The target is ribosomal RNA large subunit methyltransferase H, a bacterial enzyme that methylates 23S rRNA. The site is a largely nonpolar surface formed by a helix near the N terminus, another near the C terminus and the adjoining loops.

Target sequence: MYRFSIVAVGRLPAPLRAAADHYRRRLSQLAAVREIEVREAAGPSPETAAERERVRTDESARVLRATPKGAFRVLVDPRGTLLASEALAAHLDRWGMAGRSDIAWLIGGSEGFSREMPEAVDFVWSLSPLTFPHSLARVIVYEQLYRALKILRGEPYHK

The starting design is a 63-residue minibinder: MTIEEKIEFYEEALKLIDEYIKKHGKVPAIPLFPFDPGEELPPYATKEELEFKLAKYKAKLAQ

A model of the two together, with the target as the first chain:
Amino acid sequence: MYRFSIVAVGRLPAPLRAAADHYRRRLSQLAAVREIEVREAAGPSPETAAERERVRTDESARVLRATPKGAFRVLVDPRGTLLASEALAAHLDRWGMAGRSDIAWLIGGSEGFSREMPEAVDFVWSLSPLTFPHSLARVIVYEQLYRALKILRGEPYHK
Amino acid sequence: MTIEEKIEFYEEALKLIDEYIKKHGKVPAIPLFPFDPGEELPPYATKEELEFKLAKYKAKLAQ
């Protein structure tokens, strides 16, 4: 059985929280699921490249610190591999057969992750070749994980 | 999700899309979410497709 820890920066607005919880509840019927929410970096919105990178570094460190020890780390980041839902399911299957069924899904804040963060994880997953409002990422991740497990189980949902 | 929750979700998503365009000068990726069973949607949508979904749920609420 898979165990998923969703480690995410910041709180979701109520309408997005409701949507994320919709998929989280469905996912929880198929896997052990927990969400670990870490605080955003304090202070005003960054305006310079240096300020943005300091926010990224701070939030990256908070995410890594909150990640369960020994979990297989998947970074959700545009620098990663784009995966169709079937490919995500195939990755989950291969990881599970290799004994890596305790998986942490790392989701950044509005500035994303530090330049170095991909080197600290086991796989980097890109949700889209296009960027989107970062707060939607958590809803996407829950939905895609649910879809991937339905694919692996041969149950109707994906098509 | 209740019809009200779906409406609130699409309203918030459209707000975030508008804010993104204003801040970055470009249109973001727009995911569609199949909240209804058996719904098949493209992985990415236009803003107009989200507006259509919002109008659909508002019409259902009014019934």
């Amino acid at each position: 059985m898979y165990r998923f820890s969703i480690v995410a920066v910041g709180r979701l607005p109520a309408p997005l929280r409701a949507a994320a919880d919709h998929y989280r509840r469905r996912l929880s019927q198929l896997a052990a699921v927990r969400e670990i929410e870490v605080r955003e970096a304090a202070g005003p919105s960054p305006e310079t490249a240096a300020e943005r990178e300091r926010v990224r570094t701070d939030e990256s460190a908070r995410v890594l610190r909150a990640t369960p020890k020994g979990a297989f780390r998947v970074l959700v980041d545009p620098r990663g591999t784009l995966l169709a839902s079937e490919a995500l399911a195939a990755h989950l299957d291969r990881w599970g057969m290799a004994g890596r069924s305790d998986i942490a899904w790392l989701i950044g804040g509005s500035e994303g992750f530090s330049r170095e963060m991909p080197e600290a994880v086991d796989f980097v997953w890109s949700l889209s070749p296009l960027t989107f409002p970062h707060s939607l990422a958590r809803v996407i991740v829950y939905e895609q994980l649910y879809r991937a497990l339905k694919i692996l189980r041969g149950e109707p949902y994906h098509k | 999700m209740t019809i009200e929750e779906k409406i609130e979700f699409y309203e918030e998503a459209l707000k975030l899309i508008d804010e993104y365009i204003k801040k970055h000068g470009k249109v973001p990726a727009i995911p569609l979410f199949p909240f209804d069973p058996g719904e098949e949607l493209p992985p990415y949508a236009t803003k107009e497709e989200l507006e259509f979904k919002l109008a659909k749920y508002k019409a259902k609420l009014a019934q």

It meets the target through its first helix and the long loop that follows. All structures and binding effects here are computed, not measured.

F9Y, applied to this binder, yields a much looser predicted complex. Phe9, in the first helix, rests against the target's Leu16, Ala19 and Leu136, while the tyrosine variant cannot be placed reliably. This greasy patch probably offers the added hydroxyl no partner to repay its loss of water.

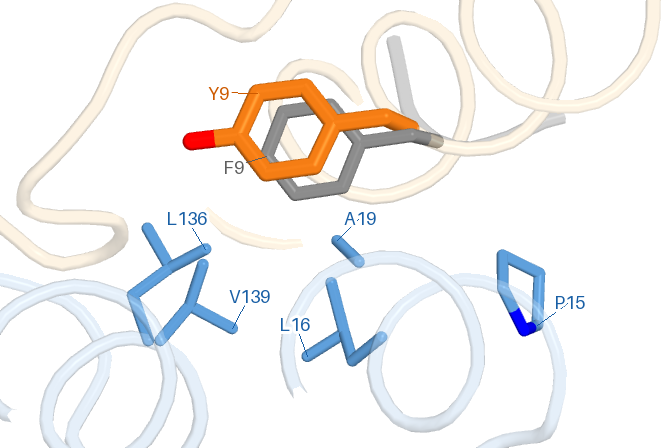
F9Y laid onto the earlier pose, with the old side chain gray, the new one orange, and target residues including Leu16, Ala19 and Leu136 blue. The close-ups each come from a single predicted structure, whose polar contacts are dashed; only those that persist from model to model count as bonds in the text.

Put simply, F35Y is predicted to make the binder stick less tightly. Phe35, in the long loop, lies against the target's Ala19, His22 and Tyr23. The variant's placement is uncertain, so a poorly accommodated hydroxyl is only a guess.

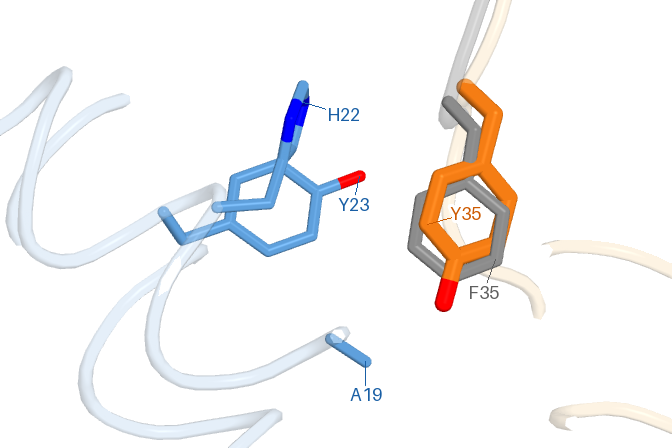
F35Y beside target Ala19, His22 and Tyr23.

The computed verdict on F33T is much weaker binding. The loop's Phe33 covers target Val139 and Ile140, and no dependable pose emerges with threonine. A short, polar side chain presumably cannot replace a ring over those aliphatic residues.

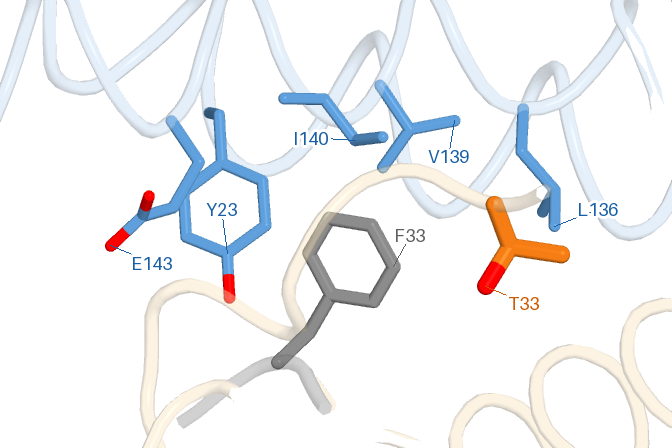
F33T laid onto the earlier pose, near target Val139 and Ile140.

In this binder, E12Y boosts predicted binding, and the candidate becomes the running best. On the first helix, Tyr12 touches the same target residues as Glu12 did: Pro13, Pro15 and Leu16. An aromatic face likely suits proline rings better than a carboxylate does. The binder's Pro34 also picks up target Tyr157.

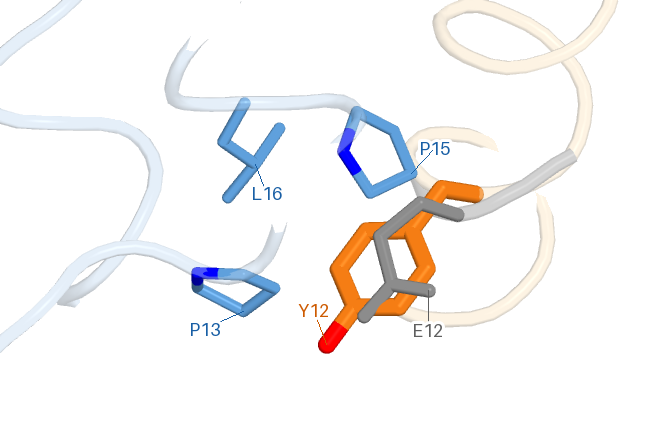
E12Y beside target Pro13, Pro15 and Leu16.

Given Y44T, the candidate is expected to roughly equal the running best. Neither side chain at this loop position holds a steady contact with the target, which fits the result. Tyr44 stays.

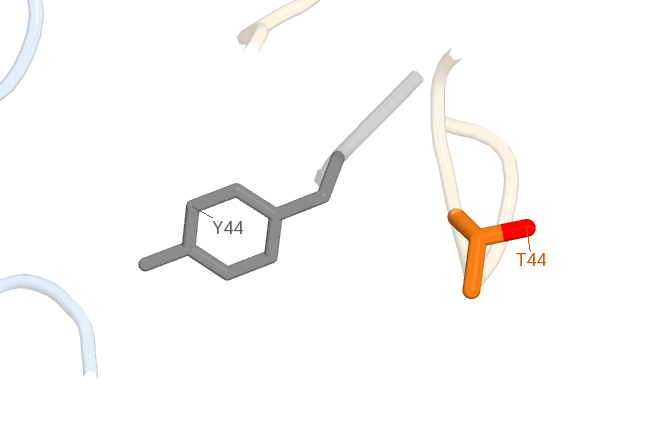
Y44T, with the old binder laid onto the new pose and no target residue close enough to draw.

Applying M1V yields a looser binder in the prediction. The N-terminal Met1 spans target Ala18, Ala19 and His22, whereas valine keeps only His22, apparently lacking the reach. The binder's Glu40 also loses target Lys159.

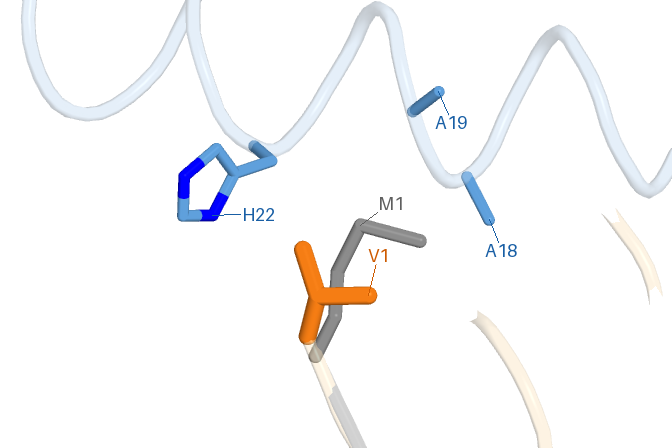
M1V beside target Ala18, Ala19 and His22.

In short, F35L is expected to loosen the binder's hold. Leucine at this loop position retains target Tyr23 but gives up Ala19 and His22. Being hydrophobic seems insufficient here without the breadth of a ring.

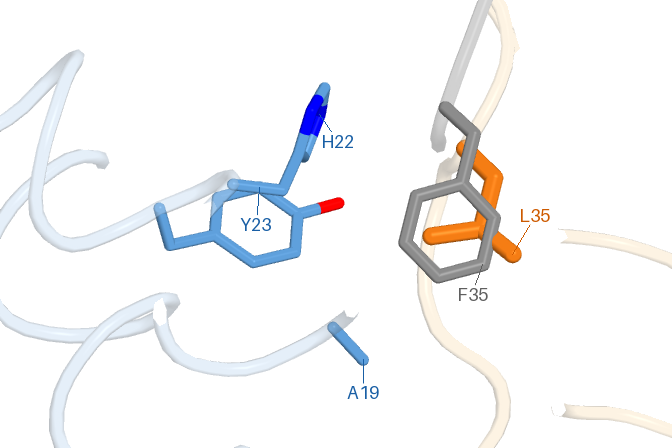
F35L beside target Ala19, His22 and Tyr23.

For A13M, the verdict is improved predicted binding. Ala13, in the first helix, has no steady target contact, but methionine reaches target Leu136, plausibly filling a nonpolar gap. The binder's Tyr44 also gains a hydrogen bond to target Ser128. The running best is now E12Y/A13M.

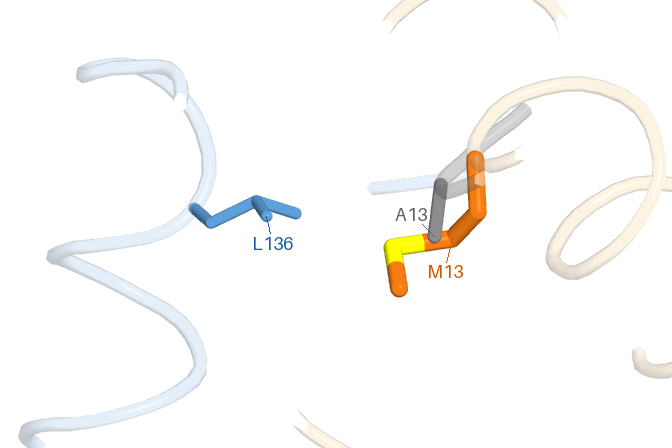
A13M beside target Leu136.

In this binder, E49H does not appreciably alter computed binding. The position is in the second helix, where neither glutamate nor histidine engages the target, and the mutation is not kept.

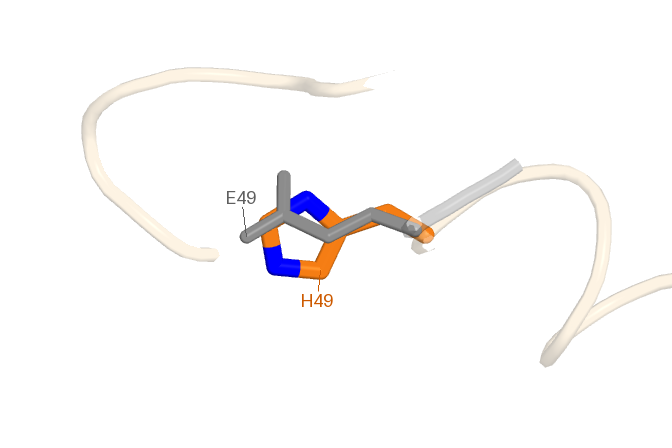
E49H, with no target residue close enough to draw.

Given F33T on this newer background, the candidate is expected to fall far short of the running best. Phe33 now contacts target Tyr23, Val139, Ile140 and Glu143, while threonine only grazes Tyr23 and Val139. The binder's Leu16, Ala29 and Pro34 lose target Leu136, Phe132 and Tyr157 respectively, although its Pro31 gains Phe132. The ring may therefore help seat its neighbours too.

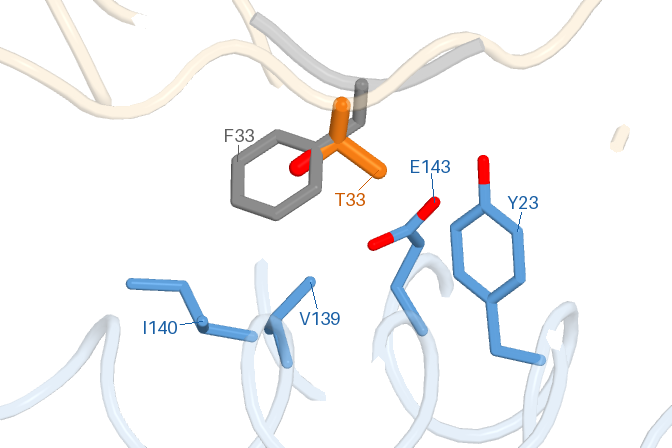
F33T beside target Tyr23, Val139, Ile140 and Glu143.

F33Y, applied at the same position, yields weaker predicted binding. Tyrosine keeps the phenylalanine's partners, but the binder's Pro28 and Ala29 lose target Pro133 and Phe132 respectively. Keeping the ring seems to limit the damage relative to threonine, while accommodating the hydroxyl may disturb the loop.

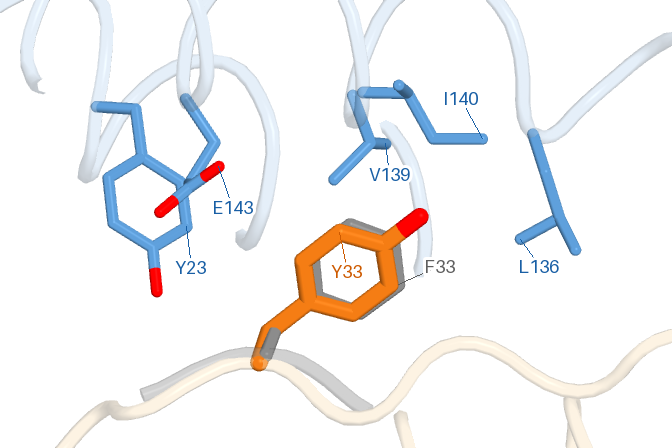
F33Y among target Tyr23, Leu136, Val139, Ile140 and Glu143.

Put simply, L32S makes the modelled binder stick more tightly. Neither residue at this loop position steadily touches the target, and the binder's Ala29 and Pro31 actually lose target Phe132 and Leu136 respectively. The contacts do not explain the gain, though serine might suit the loop's shape or solvent exposure better. The running best becomes E12Y/A13M/L32S.

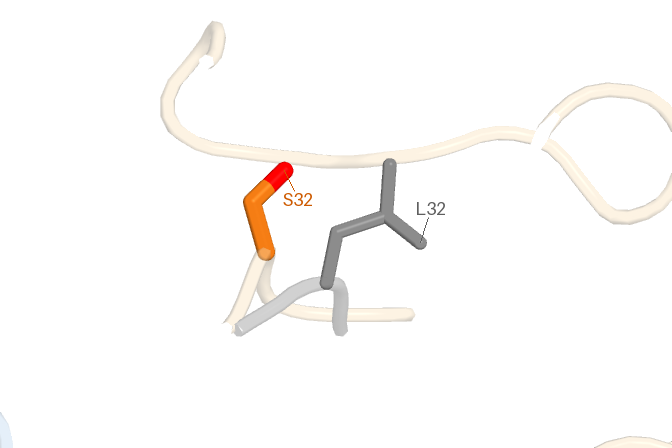
L32S, with no target residue within drawing range.

The predicted verdict on M13F is about steady. Phenylalanine keeps methionine's contact with target Leu136 and adds Leu130, but the pose shifts. The binder's Phe33 and Phe35 gain backbone hydrogen bonds to target Tyr23 and Arg26 respectively, and its Glu40 meets target Pro156. Meanwhile, binder Tyr20 loses its hydrogen bond to target Thr131 and its contact with Pro133. Gains and losses appear to cancel, and Met13 stays.

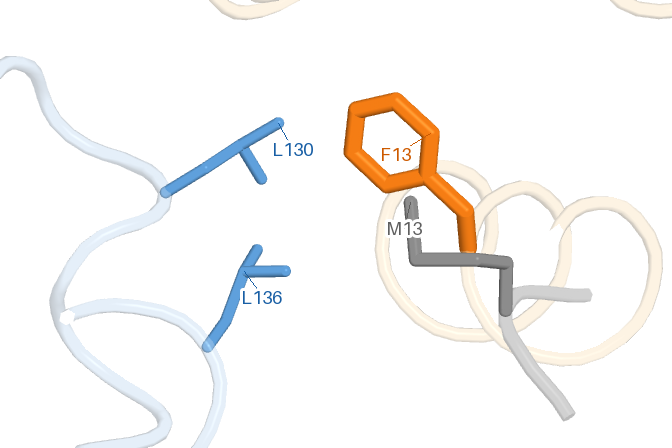
M13F beside target Leu130 and Leu136.

In the current binder, F35Y sharply reduces predicted binding. Tyr35 still meets target His22 and Tyr23 but loses Ala19, a contact that leucine also gave up. Together, these candidates suggest that the spot needs a full ring with a nonpolar tip.

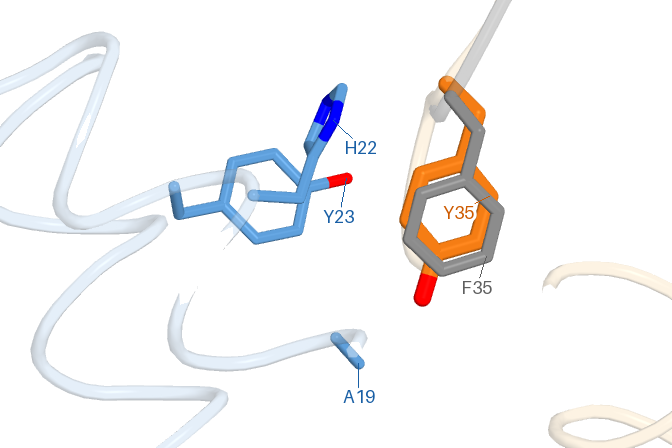
F35Y near target Ala19, His22 and Tyr23.

Given L16V, the candidate is expected to bind about as well as the running best. The binder's Leu16, in the first helix, leans on target Pro133, and valine does the same. A smaller hydrophobe seems adequate, but the mutation is not carried forward.

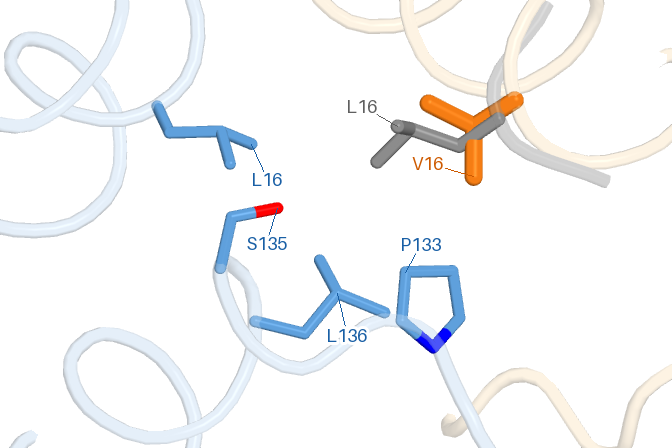
Binder mutation L16V near target Leu16, Pro133, Ser135 and Leu136.

P34W, applied to the loop, yields a far looser predicted complex. Pro34 makes a backbone hydrogen bond to target Tyr23 and nestles against target Tyr157. Tryptophan preserves the bond but loses Tyr157 despite its size. Proline's compact shape and restricted backbone probably both matter.

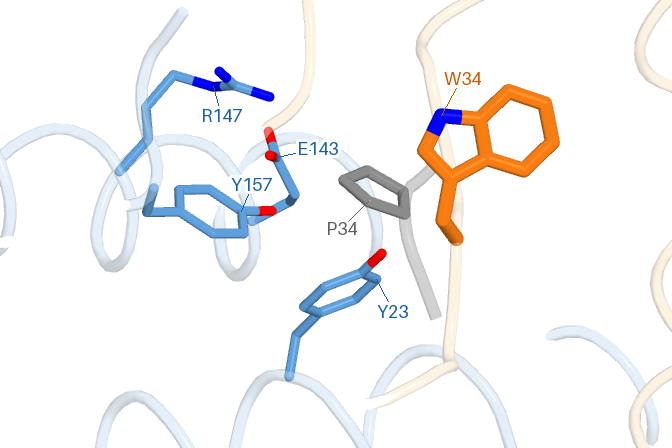
P34W among target Tyr23, Glu143, Arg147 and Tyr157.

In plain terms, P34L is predicted to make the binder stick far less tightly. Leucine trades both of proline's interactions for target Leu136 and Val139. The binder's Phe33 takes over the backbone hydrogen bond to target Tyr23 but stops packing against it, and binder Met1 and Glu5 both lose target Ala18. This rearrangement again suggests that proline holds the loop in register.

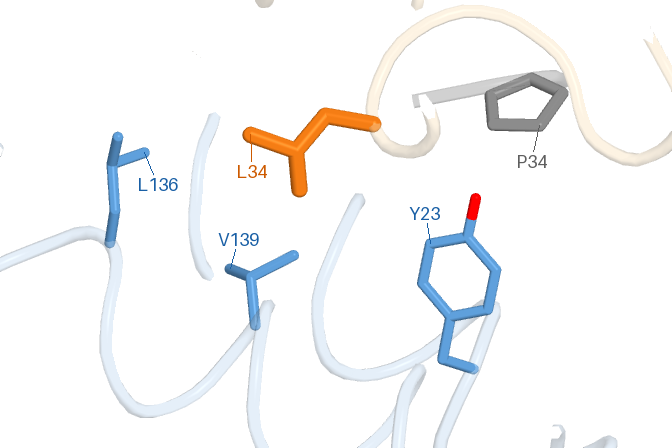
P34L near target Tyr23, Leu136 and Val139, with the old binder laid onto the new pose.

For L16F, the computed verdict is essentially unchanged binding. Phenylalanine keeps target Pro133 and adds Phe132, but binder Tyr20, a helical turn away, loses Pro133 and its hydrogen bond to target Thr131. The two rings may compete for the same space, and leucine stays.

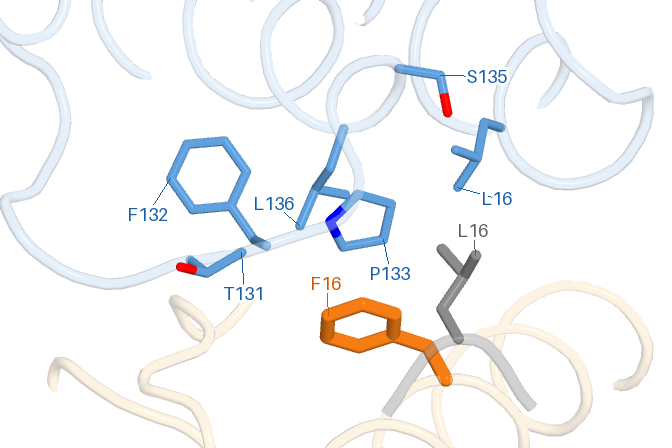
Binder mutation L16F near target Thr131, Phe132 and Pro133.

The best design overall is E12Y/A13M/L32S, with a confidently modelled interface and far better predicted binding than the start: MTIEEKIEFYEYMLKLIDEYIKKHGKVPAIPSFPFDPGEELPPYATKEELEFKLAKYKAKLAQ

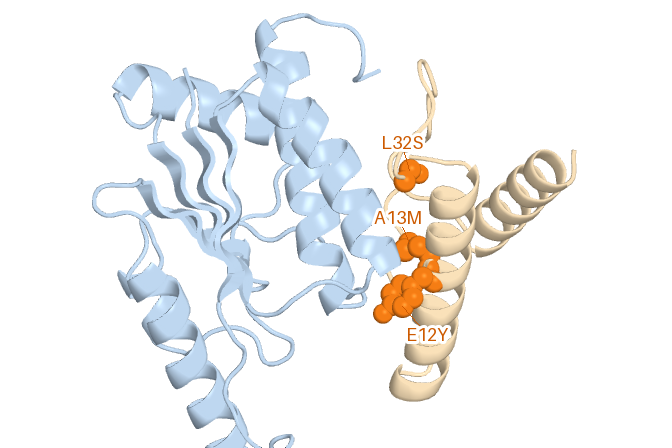
The final complex, with the target pale blue, the binder pale orange and the side chains that differ from the start as orange spheres.

Against this target, the predictions favor a binder with plain phenylalanines at positions 9, 33 and 35 and proline at 34. Phe9 covers target Leu16 and Ala19, while the Phe33, Pro34 and Phe35 stretch gathers around target Tyr23 and bridges both helices of the site. Around that core they favor an aromatic residue at 12 against the target's prolines, a large hydrophobe at 13 to reach target Leu136, methionine's length at 1 and, for unclear reasons, serine over leucine at 32.

Binder position 16 accepts hydrophobes of several sizes, and the mutations tried at 44 and 49 make little predicted difference. The changes to avoid are adding a hydroxyl to any of the three core phenylalanines, shrinking the side chains at 1, 33 or 35, and replacing Pro34 with something bulkier.